# Substitutions in an antibody Fv directed at a bacterial HIT domain-containing protein

The target was a bacterial HIT domain-containing protein: MRYPCTFCQIVSGETKAEIVYEDDEVLVFRNRLDWVPVMLLVIPKQHVTQEELWRDMGRVGEIAVRMGQEHCPKGFRLVSNFGLEALQSQEHGHVHVLGGAFLGEYA

The starting Fv, with its heavy (H:) and light (L:) chains each numbered sequentially, was: VH: QVQLVQSGAEVKKPGSSVKVSCKASGGTFDRSSTHWVRQAPGQGLEWIGRIYPDSGYTNYNQKFKGRATITADKSTSTAYMELSSLRSEDTAVYYCARIKIGLGFVFVYWGQGTLVTVSS VL: QIQLTQSPSSLSASVGDRVTITCSASSSVNNIYWYQQKPGKAPKAWIYYTSKLQSGVPSRFSGSGSGTDYTLTISSLQPEDFATYYCQQAELRTYTFGGGTKVEIK

Predicted starting complex, target first:
């Protein structure tokens, strides 16, 4: 028995999310956080870890860039969090797309 | 409703190449992948690879890498699979297939199949 | 690459029998997909997400399993169920099929 994965539940439709893009391998939905106007989550539909995703970004990588270009024409950041100090809250691999405002410098 | 129509049967000599076409109607061609699966006589199903027509992004079963080339033409909604350096064991029915979004990774839409016979 | 082993490779059963086909994966998978294929025809999607029946599939069919061990069950075999059944996985962006199970009616 697997632990429930919120992203898997969104992929299957068991949990609601605001879907922005979908194809047969990738799902994109809006993050509930809103500290910038565009906060998207780009995920593989297949349950993989963050490390497995980053070994082979494949279609996920190209869709993440496309989402940034379409939703944030003045610029965007792609972010993946790894580990507790980076506030990784989901083990299912994902890329954040952040933009729609001036994002400032890194800390 | 997605429909997939494939090119007709082919007879080829060893060492030659074959290119099978798959024309899609209905649904979204550009953003959905088209997969190729073959079945030798009396044998099981074998995945060859897939393409996303919008970017040209492909993945291949390692067994076929270097011999199989999958392409797409968005203007005609047609995907192609070319297999080079044919051998007798490449004799098979070649199918194109597509996944129905929302049902996981199951191939719901199949072409009618194209028999490729490789013989001297 | 994940290998799928189907068992048995073939079986004969009578109309009304309960039939169980197994699909074992070489490592854990999230879901298994099942196909029915009759001679001379393309495979038909039969079961998706391990246990959900494709549209038009009779309720005598069921799928179950998790991890590495999955099954397709026909609760009361009918003459039209005479076909070959394949399992399939799609983990790590590769697609592999089991070797198939041919179901014959006695």
């Amino acid at each position: 028995m697997r632990y429930p994965c919120t992203f898997c539940q969104i992929v299957s439709g068991e949990t609601k999310a605001e879907i922005v893009y979908e194809d047969d391998e990738v799902l994109v939905f809006r993050n509930r956080l809103d500290w910038v106007p565009v906060m998207l989550l780009v995920i593989p539909k297949q349950h993989v870890t963050q490390e497995e995703l980053w070994r082979d970004m494949g279609r996920v990588g190209e869709i993440a860039v496309r989402m940034g270009q379409e939703h944030c024409p003045k610029g965007f950041r792609l972010v993946s969090n790894f580990g507790l100090e980076a506030l990784q809250s989901q083990e299912h691999g994902h890329v954040h797309v952040l933009g729609g405002a001036f994002l400032g410098e890194y800390a | 409703q997605v429909q997939l129509v494939q090119s007709g049967a082919e007879v080829k000599k060893p060492g030659s190449s074959v290119k099978v076409s798959c024309k899609a109607s209905g649904g979204t061609f550009d953003r959905s992948s088209t997969h190729w699966v073959r079945q030798a006589p009396g044998q099981g199903l074998e995945w060859i690879g897939r393409i996303y027509p919008d970017s040209g992004y492909t993945n291949y079963n390692q067994k076929f890498k270097g011999r199989a080339t999958i392409t797409a033409d968005k203007s005609t909604s047609t995907a192609y699979m070319e297999l080079s350096s044919l051998r007798s064991e490449d004799t098979a029915v070649y199918y194109c297939a597509r996944i129905k979004i929302g049902l996981g990774f199951v191939f719901v839409y199949w072409g009618q199949g194209t028999l490729v016979t490789v013989s001297s | 690459q994940i290998q799928l082993t189907q068992s048995p490779s073939s079986l004969s059963a009578s109309v009304g029998d309960r039939v169980t086909i197994t699909c074992s994966a070489s490592s854990s998978v999230n879901n298994i997909y099942w196909y029915q294929q009759k001679p001379g025809k393309a495979p038909k999607a039969w079961i998706y997400y391990t246990s959900k029946l494709q549209s038009g599939v009779p309720s005598r069919f069921s799928g179950s399993g998790s991890g590495t061990d999955y099954t397709l069950t026909i609760s009361s075999l009918q003459p039209e169920d005479f076909a070959t059944y394949y399992c399939q996985q799609a983990e790590l962006r590769t697609y592999t099929f089991g070797g198939g199970t041919k179901v014959e009616i006695k």

All structures and outcomes below were computed rather than measured, so they are plausible predictions that remain untested.

Variant 1. H:F105R + L:E91Q ranked far lower than the starting design, which remained the current lead. H:F105 in CDR-H3 had rested against target residues E25, K45 and Q46 (target residues carry no prefix), and L:E91 in CDR-L3 had also lain against Q46. The variant could not be placed reliably on the target, so its contacts were unknown. Replacing an aromatic ring with a positive charge beside K45 may have been costly, but the two substitutions were not tested separately.

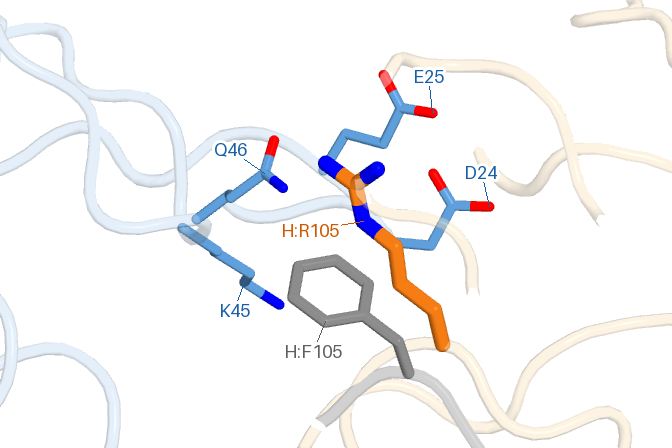
H:F105R is shown with the old side chain in gray, the new one in orange, and target residues D24, E25, K45 and Q46 in blue. Each close-up shows one of several predicted models, with close polar atoms joined by dashes; a bond that most other predictions lack is treated as absent in the text.

Variant 2. With L:E91G, predicted affinity rose. Glycine kept only a trace of the contact that the glutamate had made with Q46. Nearby, L:L92 gained a contact with V48, while L:R93 lost its hydrogen bond to the backbone of D56. Removing the side chain probably gave CDR-L3 the room or flexibility to settle its leucine against a nonpolar part of the target. This variant became the current lead.

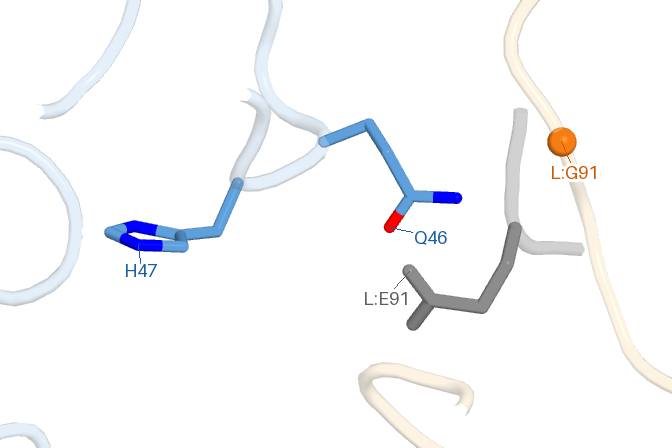
L:E91G is shown beside target residues Q46 and H47.

Variant 3. H:I101F + L:N31P was disfavored by the calculation. In CDR-H3, phenylalanine met E22, D23 and D24 just as isoleucine had, and in CDR-L1, proline only grazed M1, like the asparagine before it. The losses lay elsewhere: L:N30 no longer leaned on H47 or bonded to its backbone, and H:Y52 lost a hydrogen bond to D24. Proline restricts the backbone and may have displaced its neighbor L:N30, although the bulkier phenylalanine could also have contributed. Neither substitution was kept.

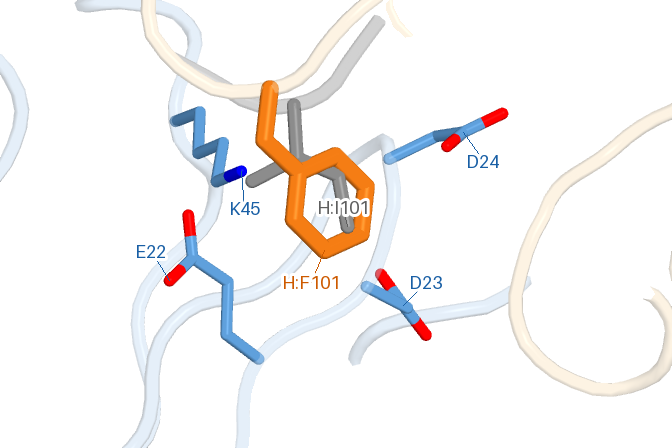
H:I101F is shown with target residues E22, D23, D24 and K45.

Variant 4. L:Q54L + L:R93S ranked higher, and both substitutions were carried forward. Position L:54 in CDR-L2 made no lasting contact with the target as either residue. At L:93, a salt bridge from arginine to D56 gave way to a hydrogen bond from serine. L:N30 gained a hydrogen bond to Q46, while D24 lost its hydrogen bond with H:Y52 and its contact with H:I101. A compact polar residue may have fitted beside D56 more easily than a long charged one, though this pair alone could not establish that.

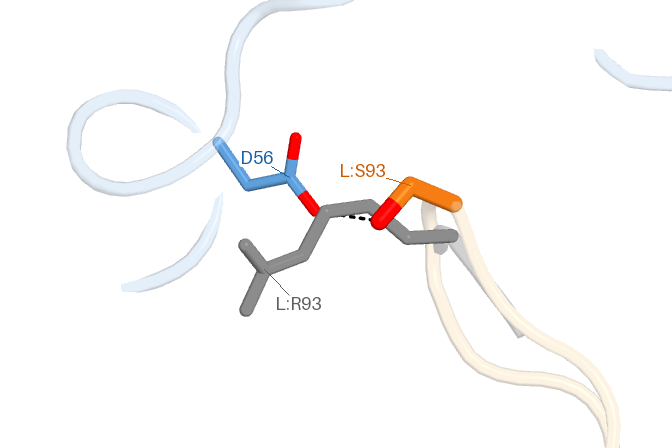
L:R93S is shown next to target residue D56.

Variant 5. For H:S33R + L:G91R, predicted affinity fell sharply, and the current lead was retained. H:S33 in CDR-H1 had hydrogen-bonded to D24 through both its backbone and its side chain, while L:G91 had only brushed Q46. No dependable bound structure emerged for the variant. Arginine might seem a natural partner for the acidic stretch from D23 to E25, but both substitutions put a long side chain where a very small one had been, so crowding at either site was a plausible cause.

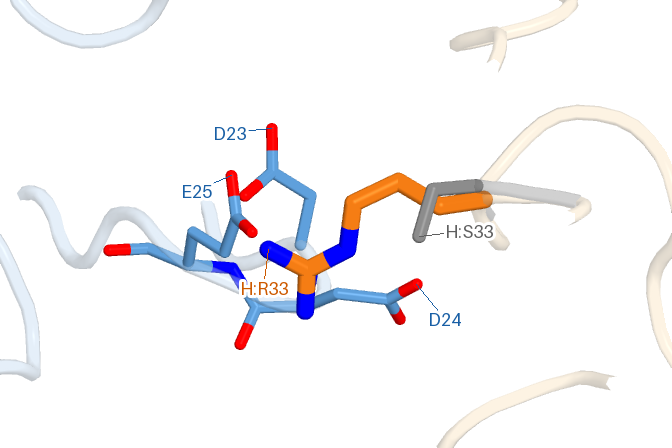
H:S33R is shown near target residues D23, D24 and E25, with the variant laid onto the earlier design's pose.

Variant 6. The predicted effect of H:Y57L + H:I99L was positive. In CDR-H2, tyrosine had covered G58 and the helical residues R59 and E62, and leucine kept the contacts with R59 and E62. In CDR-H3, H:L99 sat against D24 as isoleucine had, while H:Y52 ceased to touch that residue. No new contact explained the gain. Leucine may simply have fitted better at one or both sites, and the two substitutions entered the current lead together.

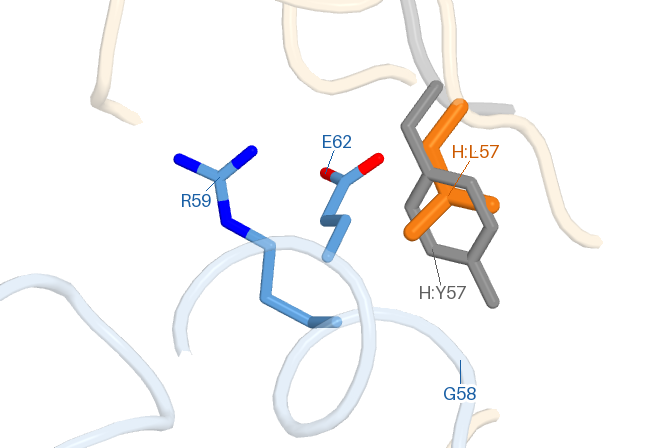
H:Y57L is shown with target residues G58, R59 and E62.

Variant 7. H:Y52Q + L:A90Y was strongly disfavored and was set aside. H:Y52 had lain against E25 and R59 and hydrogen-bonded to E25. Glutamine touched and bonded to R59 but left E25. Tyrosine at L:90 preserved the backbone hydrogen bond to Q46 and added packing there. H:R31 gained contacts from E22 to D24, and H:D54 was no longer close to the like-charged E62, but hydrogen bonds from H:S33 to D24 and from H:S55 to R59 disappeared. The ring at H:52 may have organized this polar network, although added bulk at L:90 could also have been harmful.

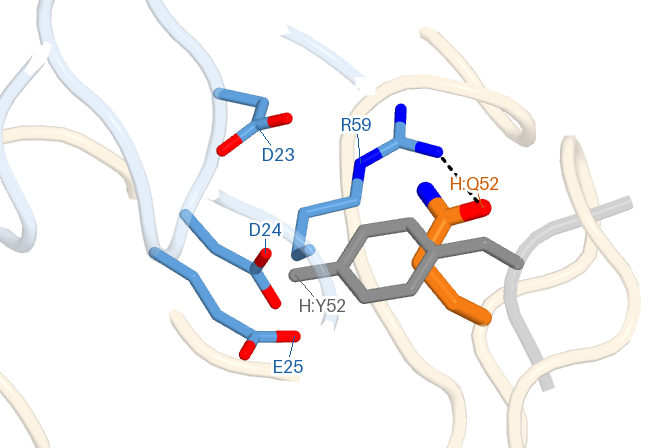
H:Y52Q is shown among target residues D23, D24, E25 and R59.

Variant 8. Predicted affinity was lower with L:N30Q + L:L92D, so the current lead stood. L:N30 had hydrogen-bonded to R2, Q46 and the backbone of H47, whereas the longer glutamine merely rested on H47. L:L92 had nestled against P44, V48 and D56, whereas aspartate found no stable contact. Hydrogen bonds from L:S93 to D56 and from L:Y95 to E25 were also lost. Both substitutions had plausible costs: one shifted a well-placed amide, and the other offered a negative charge to a nonpolar patch bordered by an aspartate.

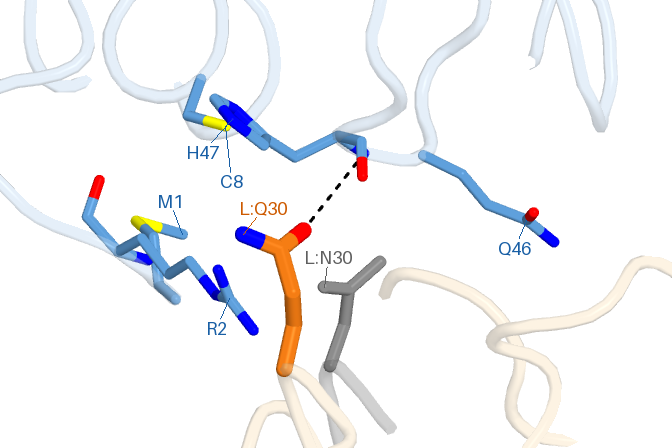
L:N30Q is shown with target residues M1, R2, C8, Q46 and H47.

Variant 9. L:G91H + L:S93Y ranked lower than the current lead. Histidine made only glancing contact with Q46 and E52. Tyrosine gave up the serine's bond to D56, lay against E25, P44 and Q46, and hydrogen-bonded to the backbones of E25, K45 and Q46. H:Y52 and L:L92 gained hydrogen bonds too. However, H:F105 lost contact with E25, L:L92 with P44, and L:N30 lost its bond to Q46. The new interactions apparently did not repay the disturbance to the existing ones.

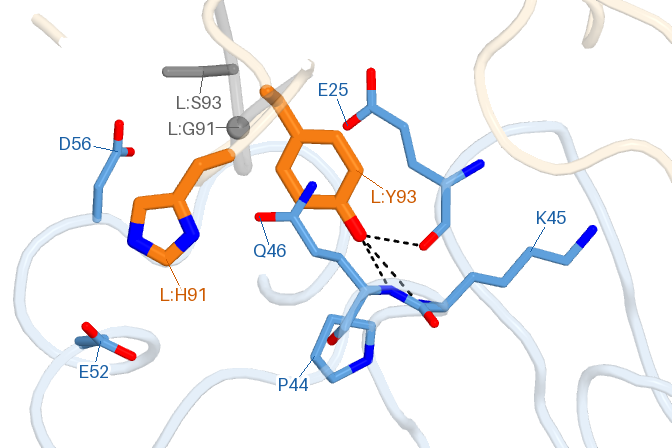
L:G91H + L:S93Y is shown with target residues E25, P44, K45, Q46, E52 and D56.

Variant 10. H:I101K + L:L92F had a negative predicted effect and was not adopted. Isoleucine had touched E22 and D23, while lysine formed a salt bridge with E22 and left D23. Phenylalanine retained the leucine's contacts with P44, V48 and D56 and reached L53 as well. These contacts did not account for the decline. An exposed salt bridge often yields little once displaced water is considered, and a rigid ring can fit less well than leucine, but neither explanation was isolated.

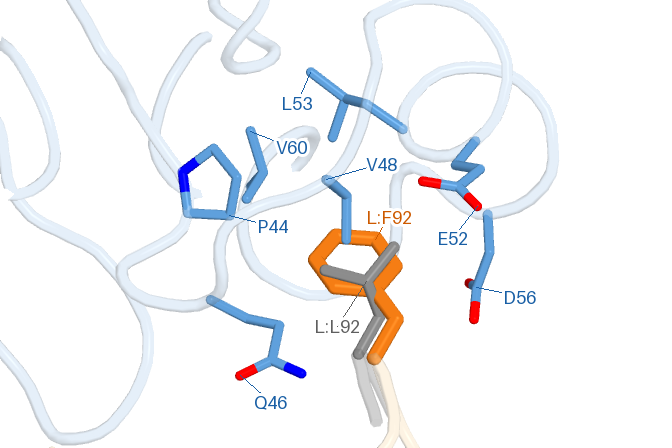
L:L92F is shown with surrounding target residues, including P44, V48, L53 and D56.

Variant 11. With L:G91N + L:S93R, predicted affinity was much lower, and the current lead was unchanged. Asparagine, like glycine, scarcely reached Q46, and arginine restored the salt bridge to D56. The backbone hydrogen bond to Q46 moved from L:A90 to L:L92, L:N30 lost its own bond to Q46, and L:L92 came away from P44. This pattern suggested that the larger side chains had shifted CDR-L3 into a poorer position on the target loop.

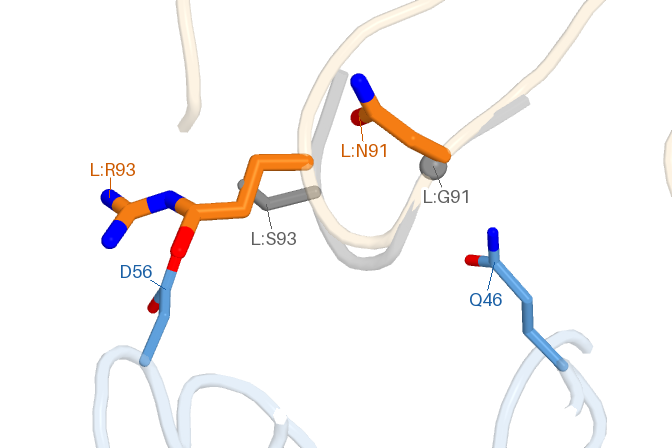
L:G91N + L:S93R is shown beside target residues Q46 and D56.

Variant 12. H:R50K left predicted affinity essentially unchanged. Both arginine and lysine formed a salt bridge from CDR-H2 to E25, which suggested that a positive charge within reach mattered more than the shape of the group carrying it. The current lead kept its arginine.

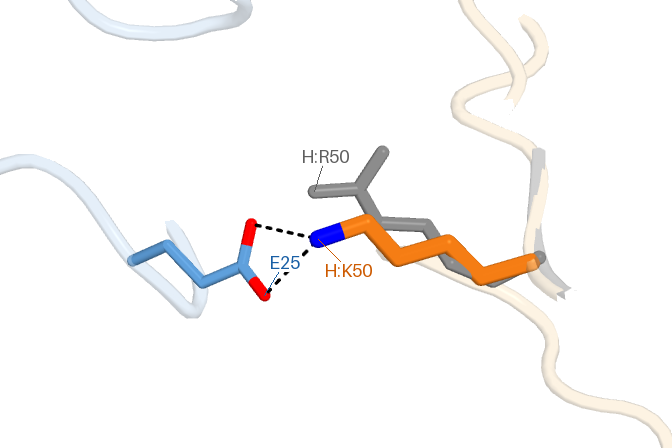
H:R50K is shown next to target residue E25.

Variant 13. The calculation disfavored H:Y52A + L:N30S, and neither was kept. Alanine still touched R59 but lost the tyrosine's packing and hydrogen bond with E25. Serine held the backbone of H47 but no longer bonded to R2 or Q46. H:S33 traded a hydrogen bond to D24 for one to E25, and H:R31 gained bonds to the target backbone, while L:A90 and L:Y95 lost their bonds to Q46 and E25, respectively. As in variants 7 and 8, the replacements seemed unable to span the partners of the original residues, though their separate costs were unknown.

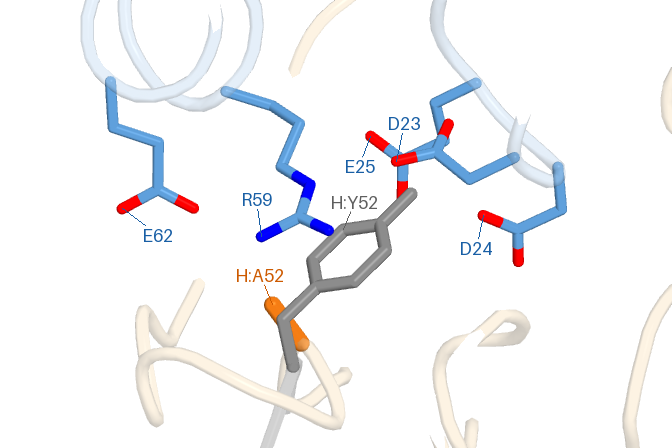
H:Y52A is shown with target residues D23, D24, E25, R59 and E62.

Variant 14. L:S93R alone ranked lower, so serine stayed. Arginine replaced the hydrogen bond to D56 with a salt bridge, but L:L92 lost its packing against P44 and D56. The charge pair was probably worth less than the leucine contacts it displaced. This result supported a role for serine in the gain of variant 4. Because variant 11 had fallen further, it also implied that L:G91N carried its own penalty, at least alongside L:R93.

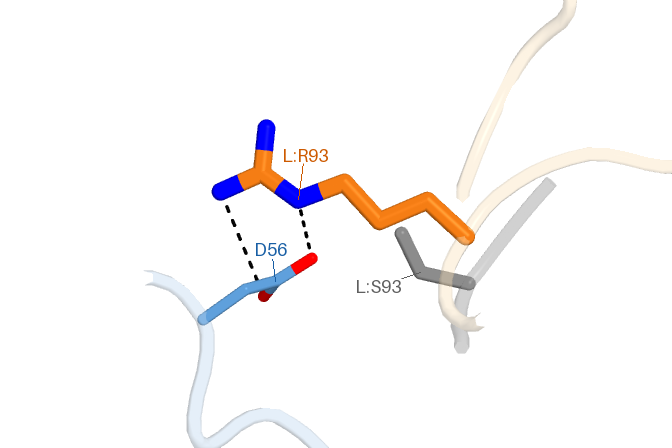
L:S93R is shown with target residue D56.

Variant 15. Predicted affinity fell with H:L57R, and leucine was retained. Leucine had lain against R59 and E62, whereas arginine touched G58 and E62 and formed a salt bridge with the latter. In the light chain, L:L92 lost contact with P44. This face of the target helix carries both charges, so attraction to E62 may have been offset by repulsion from R59. A neutral side chain could rest on the aliphatic portions of both.

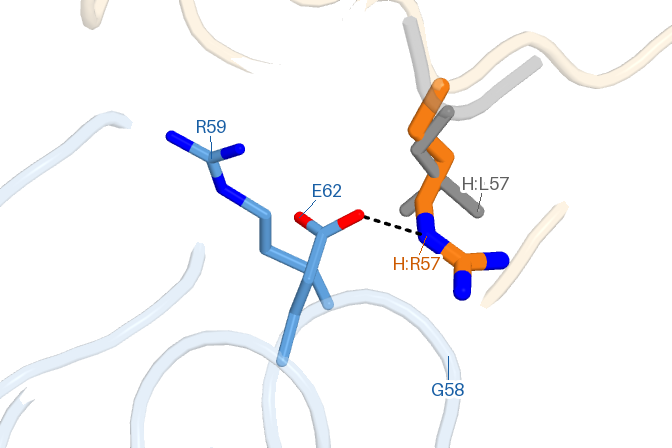
H:L57R is shown beside target residues G58, R59 and E62.

Variant 16. L:G91Y + L:L92G ranked lower than the current lead. Tyrosine reached well beyond the glycine it replaced, contacting Q46 and V48 and hydrogen-bonding to E52. Glycine at L:92 only skimmed Q46, giving up the leucine's hold on P44, V48 and D56. The bonds from L:S93 to D56 and from L:Y95 to E25 vanished, as they had in variant 8. Bulk at L:91 apparently could not stand in for bulk at L:92.

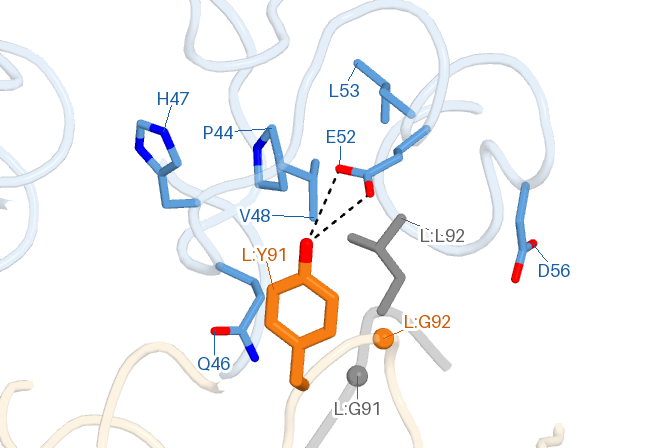
L:G91Y + L:L92G is shown with nearby target residues, including P44, Q46, V48, E52 and D56.

The best design overall was variant 6, which carried H:Y57L + H:I99L + L:Q54L + L:E91G + L:R93S. It ranked far higher than the starting design, and its interface was predicted with confidence.

Its sequence was: VH: QVQLVQSGAEVKKPGSSVKVSCKASGGTFDRSSTHWVRQAPGQGLEWIGRIYPDSGLTNYNQKFKGRATITADKSTSTAYMELSSLRSEDTAVYYCARLKIGLGFVFVYWGQGTLVTVSS VL: QIQLTQSPSSLSASVGDRVTITCSASSSVNNIYWYQQKPGKAPKAWIYYTSKLLSGVPSRFSGSGSGTDYTLTISSLQPEDFATYYCQQAGLSTYTFGGGTKVEIK

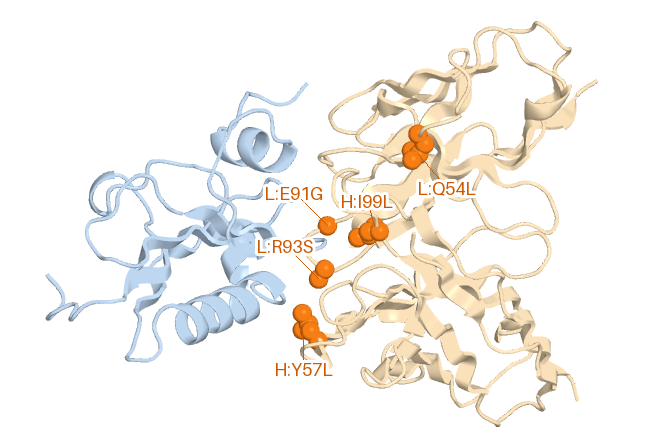
The final complex is shown with the target in pale blue, the binder in pale orange, and the side chains that differ from the start as orange spheres.

On the heavy chain, the predictions favored a mixture of polar and nonpolar partners for the acidic stretch from E22 to E25. These were a small hydrogen-bonding residue at H:33, either arginine or lysine at H:50, aromatic rings at H:52 and H:105, and aliphatic side chains at H:99 and H:101. Against the helix bearing R59, E62 and R66, they favored leucine at H:57, alongside the salt bridges of H:D54 and the hydrogen bonds of H:S55, two positions that were never varied.

On the light chain, they favored asparagine at L:30 to link R2, Q46 and H47, and a compact CDR-L3: alanine at L:90 with its backbone bonded to Q46, glycine at L:91, leucine at L:92 against P44 and V48, and serine at L:93 beside D56. Many of these preferences rested on paired substitutions and were correspondingly less certain. The calculations argued against enlarging the small residues, removing the aromatic rings, or dislodging L:L92. They also argued against adding a positive charge merely because an acidic residue lay nearby, since new salt bridges to E22, D56 and E62 all appeared in variants with lower predicted affinity.